The target is tRNA_anti-like, from Bacteroidota.

Target sequence: MERRIKYGRTLVLLLIAGLLLYRYFYSGAETPFRAHTTSIPVSAADLIRLSDKNEALFNQEYLYKVLSVRGIIRNVKKNRNGVIVLLEGQHTLSEVVSCSLDTLYTPHPELQPGDSCIIRGNCAGRLRDIILLQCIVEK

Starting minibinder sequence: DDQVIYRIFDNAKEALKKNKNKKERKKAIEKAFKILFHYAKQNGKFSPEEFQKFPFFFFYLYYKSQ

Every structure and every effect on binding described here is computed rather than measured.

Compared with the starting design, the binder carrying Phe51Leu shows essentially no change in predicted affinity. Phe51, in the binder's third helix, only grazes the target's Leu21, and leucine finds no lasting contact, so there seems little to lose. The starting design stays.

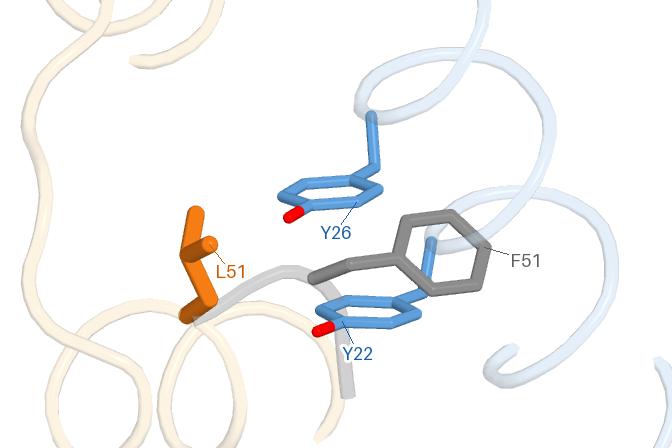
Phe51Leu near target Tyr22 and Tyr26, with the old binder laid onto the new pose, the old side chain in gray, the new in orange and target residues in blue. The close-ups each come from a single predicted structure, whose polar contacts are dashed; the discussion ignores those that don't recur across predictions.

Given Glu14Asp/His38Tyr/Pro55Ser, the mutant is expected to bind better than the starting design. In the first helix, Asp14 adds a salt bridge to the target's Arg128, which glutamate only rested against. In the second, Tyr38 gives up histidine's hydrogen bond to target Asn122 but covers more surface, adding packing against Asn122 and Leu133 to that against Tyr64 and Ala124. Position 55 stays out of contact. Either the charge pair or the larger ring could be responsible, and all three substitutions carry forward.

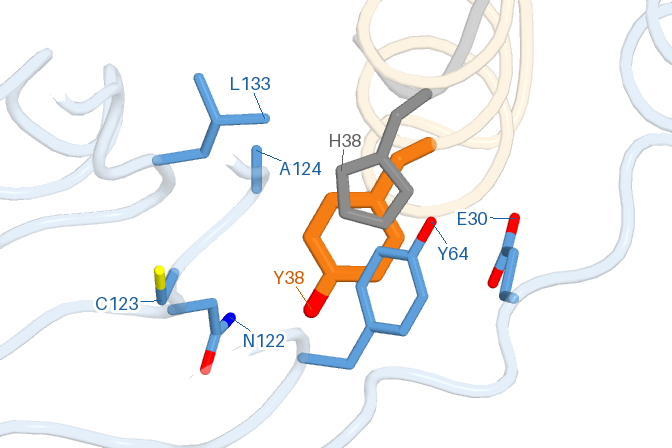
His38Tyr with target Tyr64, Asn122, Ala124 and Leu133.

Ala15Val, in the first helix, is predicted to favor binding. Alanine makes no stable contact, whereas valine reaches the target's Arg128, and the binder's Asp10 gains a salt bridge to that same arginine. A little extra nonpolar bulk probably helps hold this long, flexible side chain in place. Val15 is kept.

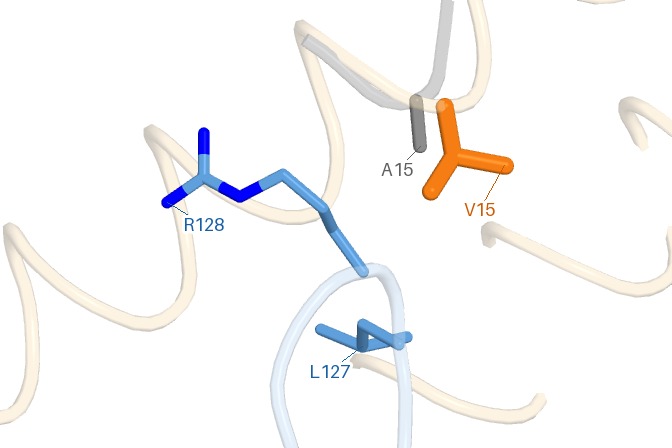
Ala15Val beside target Leu127 and Arg128.

Next comes Arg7Ala/Ala32Val/Phe37Trp/Phe51Glu, a predicted step back from the best design so far. Arg7 sits uncomfortably near the target's positive Lys77 and Arg128, but it also lies against Ile84 and Leu86 and pairs with Asp129. Alanine removes the repulsion and nearly all the useful contact with it. Val32 still meets target Leu127, Trp37 keeps Phe25 but loses Leu21, and Glu51 leaves the nonpolar patch that Phe51 touches in this design. The binder shifts, and lost packing is a plausible cause.

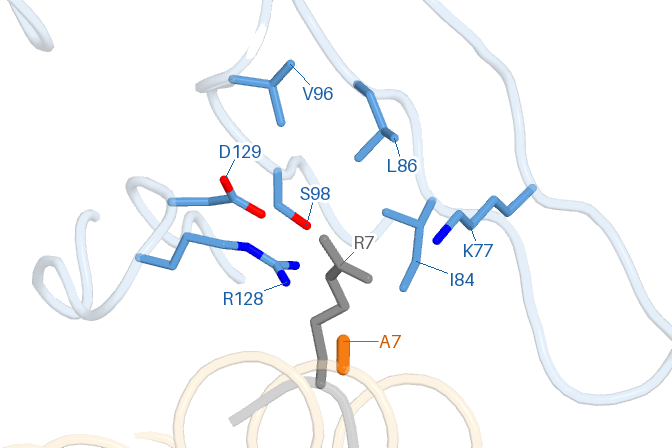
Arg7Ala among target Lys77, Ile84, Leu86, Arg128 and Asp129.

With Lys13Ile/Val15Leu/Phe59Leu, the prediction is that binding stays about the same. Leu15 touches the target's Leu127 in place of Arg128, Leu59 loses phenylalanine's contact with target Leu14, and position 13 makes no steady contact either way. The binder shifts, and its Gln3 gains a hydrogen bond to the backbone of target Gly82. Gains and losses may cancel, and nothing is kept.

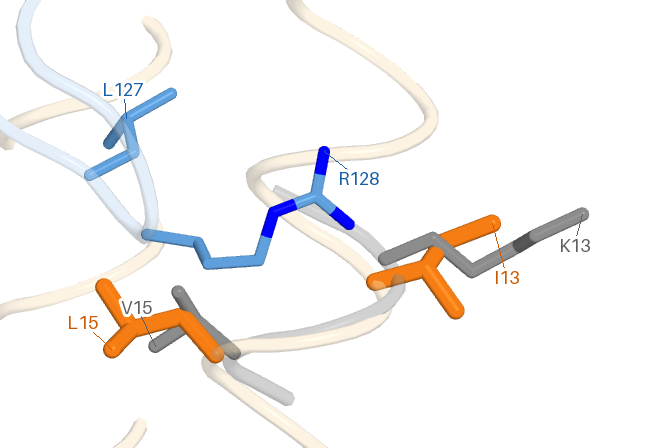
Val15Leu and Lys13Ile, with target Leu127 and Arg128.

The binder carrying Asn11His/Lys31Tyr/Tyr38Met/Phe51Ile shows a large loss of predicted affinity. It has no reliable modelled placement, so only the old contacts offer clues. Asn11 hydrogen-bonds to the target's Asp129 and the backbone at Arg128 and Asp129, while Lys31 pairs with Glu55 and bonds to the backbone of Arg126. Replacing both, along with the rings at 38 and 51, may remove too many anchors at once.

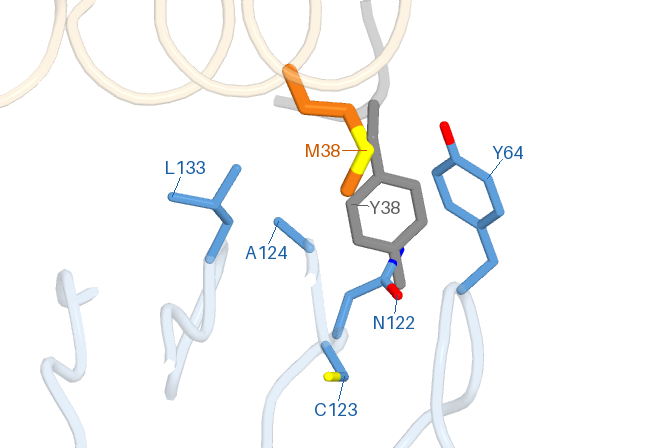
Tyr38Met with target Tyr64, Asn122, Ala124 and Leu133.

Given Gly44Tyr/Phe51Tyr/Ser55Arg, the mutant is expected to roughly equal the best design so far. Tyr51 keeps the target's Leu21 and trades Gly18 and Leu19 for Phe25, apparently an even exchange. Positions 44 and 55 remain out of contact despite their larger side chains. None of the three is adopted.

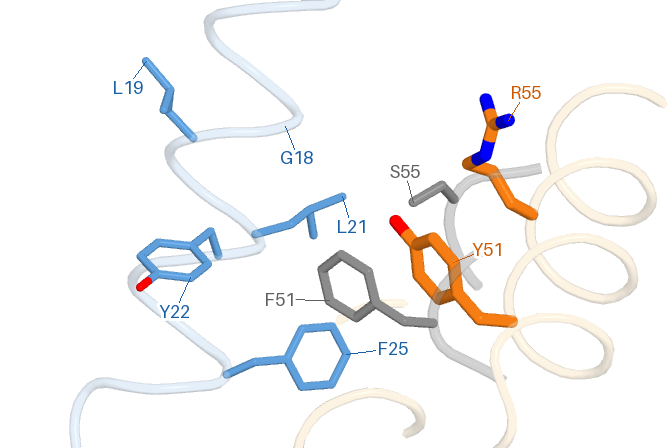
Phe51Tyr and Ser55Arg, with target Gly18, Leu19, Leu21 and Phe25.

Introducing Arg7Tyr/Lys34Arg/Gln42Leu/Ser47Pro favors binding in the prediction. Tyr7 suits its mixed surroundings: the uncharged ring lies against the target's Lys77, Ile84, Leu86 and Ser98, and it hydrogen-bonds to Asp129. Unlike alanine, it removes the charge conflict while still filling the space. Arg34 packs against and hydrogen-bonds to target Tyr64, which lysine hardly reached. Leu42 adds target Leu133 and retains the backbone bond to Gln134, while Pro47 sits in a loop without contact. The credit cannot be divided, and all four carry forward.

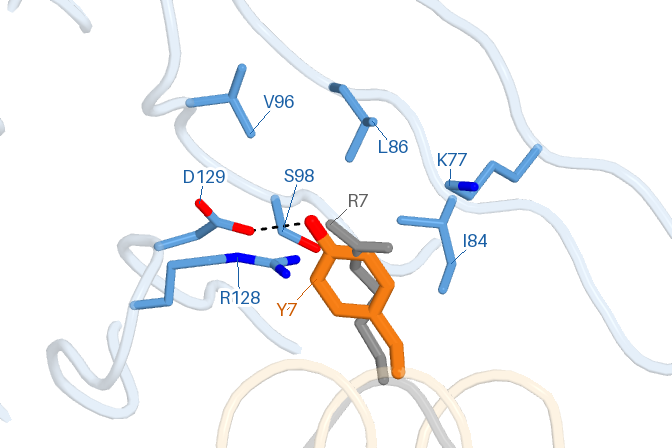
Arg7Tyr among target Lys77, Ile84, Leu86, Ser98 and Asp129.

Then comes Gln3Phe/Tyr6Asp/Phe37Gly/Glu50Ala, a predicted improvement on the best design so far. Gln3 hydrogen-bonds to the target's Lys77 backbone and to Asn79. Phenylalanine forfeits those bonds but spreads across Lys77, Lys78, Asn79, Asn81, Gly82 and Ile84, which suggests that broad coverage is worth more here. Gly37 loses the contact with target Tyr22, and positions 6 and 50 have no steady partners. All four are kept, even though the binder's Asp10 loses its salt bridge.

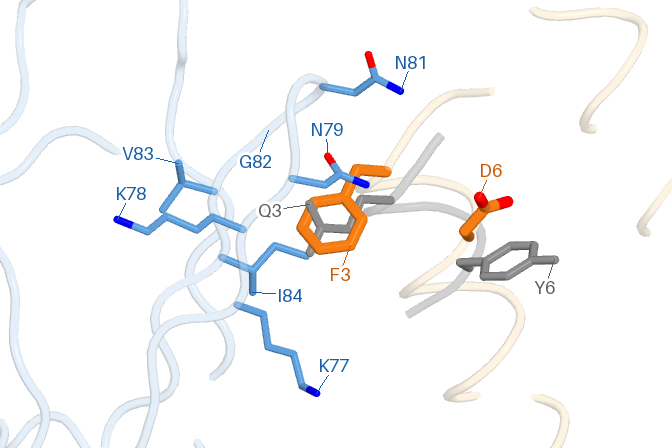
Gln3Phe and Tyr6Asp, with target Lys77, Lys78, Asn79, Asn81, Gly82 and Ile84.

Glu30Met/Ala40Leu/Lys41Gly is predicted to weaken binding. Toward the end of the second helix, Ala40 rests on the target's Phe25 and Lys41 on Ala29. The mutant loses both contacts and shifts, while position 30 stays clear of the target. Leucine may fit poorly where alanine sat, and glycine may loosen the helix.

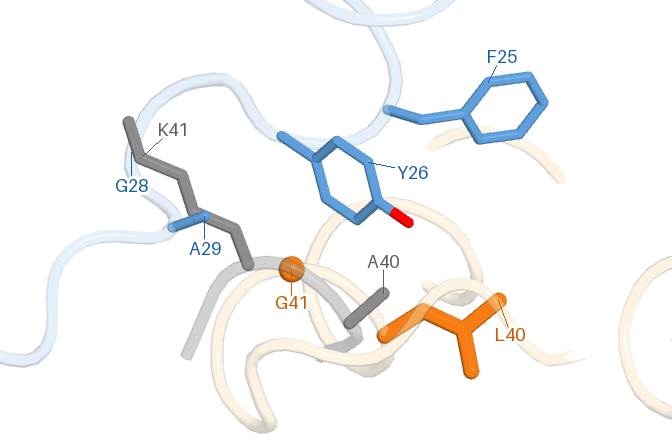
Lys41Gly and Ala40Leu, with target Phe25, Tyr26 and Ala29.

In comparison to the best design so far, the binder carrying Glu30Met/Leu36Ala/Phe51Met shows lower predicted affinity. Met51 loses the target's Leu21, and the binder's Arg34 no longer packs against target Tyr64. Neither 30 nor 36 has a steady contact before or after. Since Phe51Leu was tolerated earlier, the contacts explain this poorly, though shrinking Leu36 might disturb the binder's own packing.

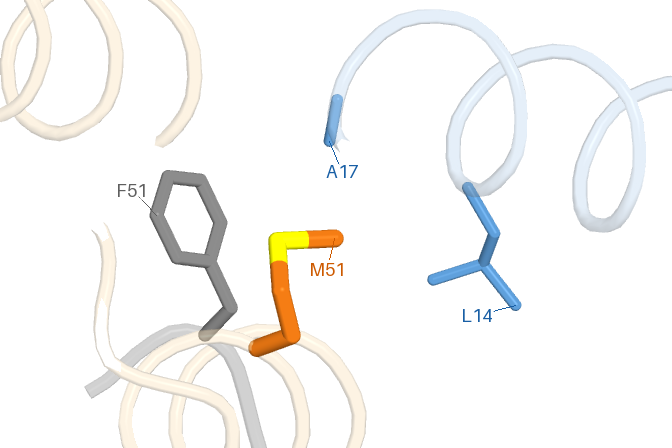
Phe51Met near target Leu14 and Ala17, with the old binder laid onto the new pose.

Given Asn11Ala/Phe33Arg/Ile35Leu/Tyr38Arg, the mutant is expected to fall far short of the best design so far. Ala11 still touches the target's Leu127 and Arg128 but loses all of asparagine's hydrogen bonds, and the binder's Lys31 loses its bond to the Arg126 backbone. Leu35 keeps isoleucine's partners. Arg33 bonds to the backbone of target Tyr24, and Arg38 bonds to Asn122 and forms a salt bridge with the target's Glu30. These new polar contacts apparently cannot make up for what is removed.

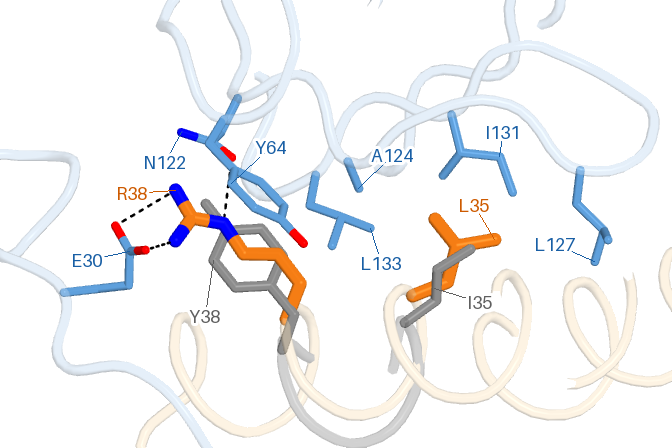
Tyr38Arg and Ile35Leu, with target Glu30, Tyr64, Asn122, Ala124, Leu127 and Ile131.

The combination Phe3Lys/Val4Leu/Glu30Thr/Tyr38Leu is predicted to disfavor binding. Lys3 covers less than phenylalanine and brings a positive charge next to the target's Lys77. Leu38 exchanges target Asn122 for Leu133, and the binder's Arg34 loses its hydrogen bond to Tyr64. Leu4 adds target Ile84 and Leu133, and Thr30 makes no contact. The loss of two aromatic rings probably outweighs that extra reach.

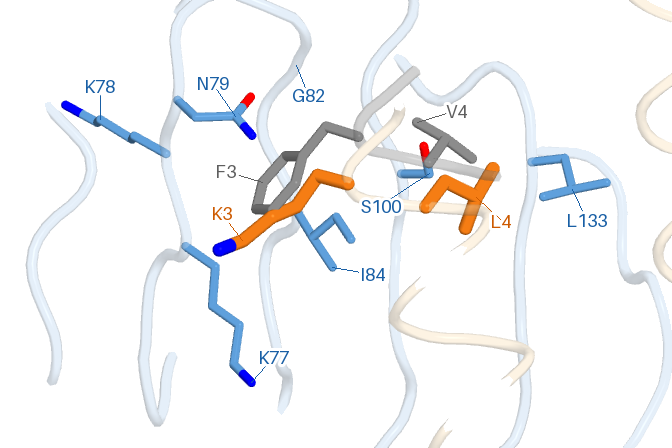
Phe3Lys and Val4Leu, with target Lys77, Asn79, Ile84, Ser100 and Leu133.

Next is Ala32Asp/Tyr38Asp/Lys41Arg/Tyr63Ile, a large predicted regression. Asp32 puts a charge against the target's nonpolar Leu127, likely at a cost in lost hydration. Asp38 hydrogen-bonds to target Tyr64 but no longer covers Asn122 or Ala124. Arg41 moves from target Ala29 to Tyr24 and Phe25, and Ile63 loses tyrosine's contact with Arg9. The two aspartates are the likeliest culprits, though neither is tested alone.

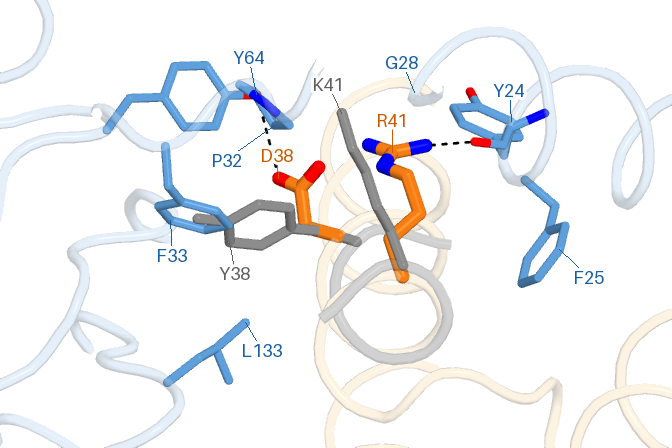
Tyr38Asp and Lys41Arg, with target Tyr24, Phe25, Phe33 and Tyr64.

For Phe3Asn/Asn11Gln/Lys31Thr/Tyr38Trp, the prediction is much weaker binding. Gln11 preserves asparagine's hydrogen bonds, and Trp38 keeps tyrosine's partners and adds a bond to target Asn122. The visible damage lies elsewhere: Asn3 bonds to target Asn79 but covers much less surface, and Thr31 loses both the salt bridge to Glu55 and the bond to the Arg126 backbone. Those losses offer the simplest explanation.

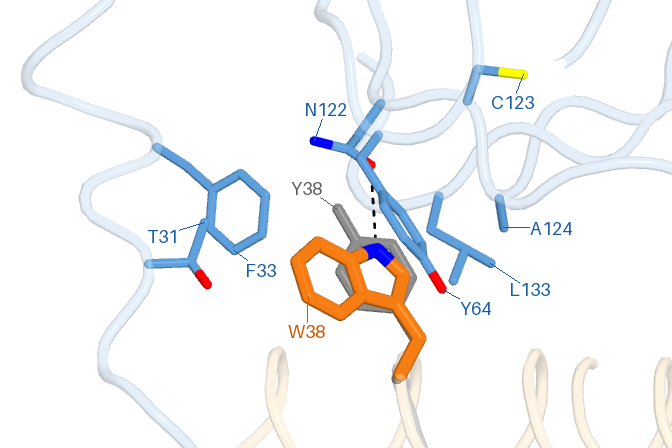
Tyr38Trp with target Thr31, Tyr64, Asn122 and Ala124.

Compared with the best design so far, the binder carrying Glu30Met shows about the same predicted affinity, so glutamate stays. Neither side chain holds a contact with the target. This suggests that the two earlier mutants containing Glu30Met suffered from their other substitutions.

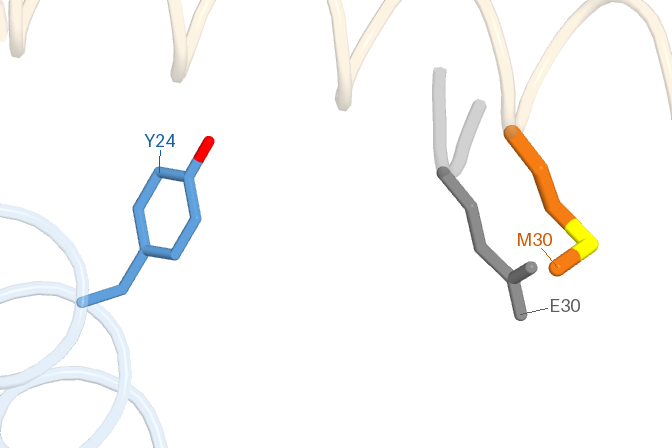
Glu30Met with target Tyr24.

The best design overall is the one reached with Gln3Phe/Tyr6Asp/Phe37Gly/Glu50Ala, which also carries Glu14Asp/His38Tyr/Pro55Ser, Ala15Val and Arg7Tyr/Lys34Arg/Gln42Leu/Ser47Pro. It is predicted to bind far better than the starting design, through a confidently modelled interface.

Final sequence: DDFVIDYIFDNAKDVLKKNKNKKERKKAIEKAFRILGYYAKLNGKFPPEAFQKFSFFFFYLYYKSQ

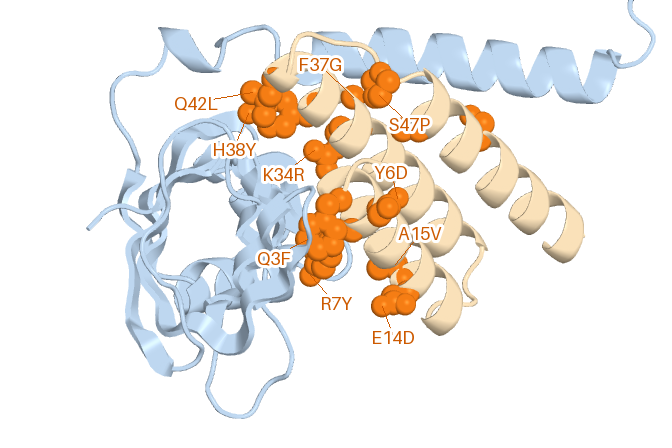
The final complex, with the target in pale blue, the binder in pale orange and side chains that differ from the start as orange spheres.

For this target, the predictions favor an interface carried by the binder's first two helices. The first does best with aromatic rings at 3 and 7, covering the target surface around Lys77 and Ile84. It also uses an amide at 11 to hydrogen-bond with the Arg128–Asp129 loop, and Asp14 and a modest nonpolar side chain at 15 to hold Arg128. On the second helix, the favored set is Lys31 for target Glu55, small Ala32 and nonpolar Ile35 against Leu127, Arg34 and Tyr38 at Tyr64, and Leu42 by Leu133. Every mutant replacing Tyr38 fares worse in the predictions, although each carries other changes, and only Ala15Val is a gain traced to a single substitution.

Positions 30, 44 and 55 appear tolerant, and 51 accepts some other bulky side chains. The predictions argue against positive charge near target Lys77, acidic residues against Leu127 or Ala124, shrinking the rings at 3, 7 and 38, and giving up the polar anchors at 11 and 31.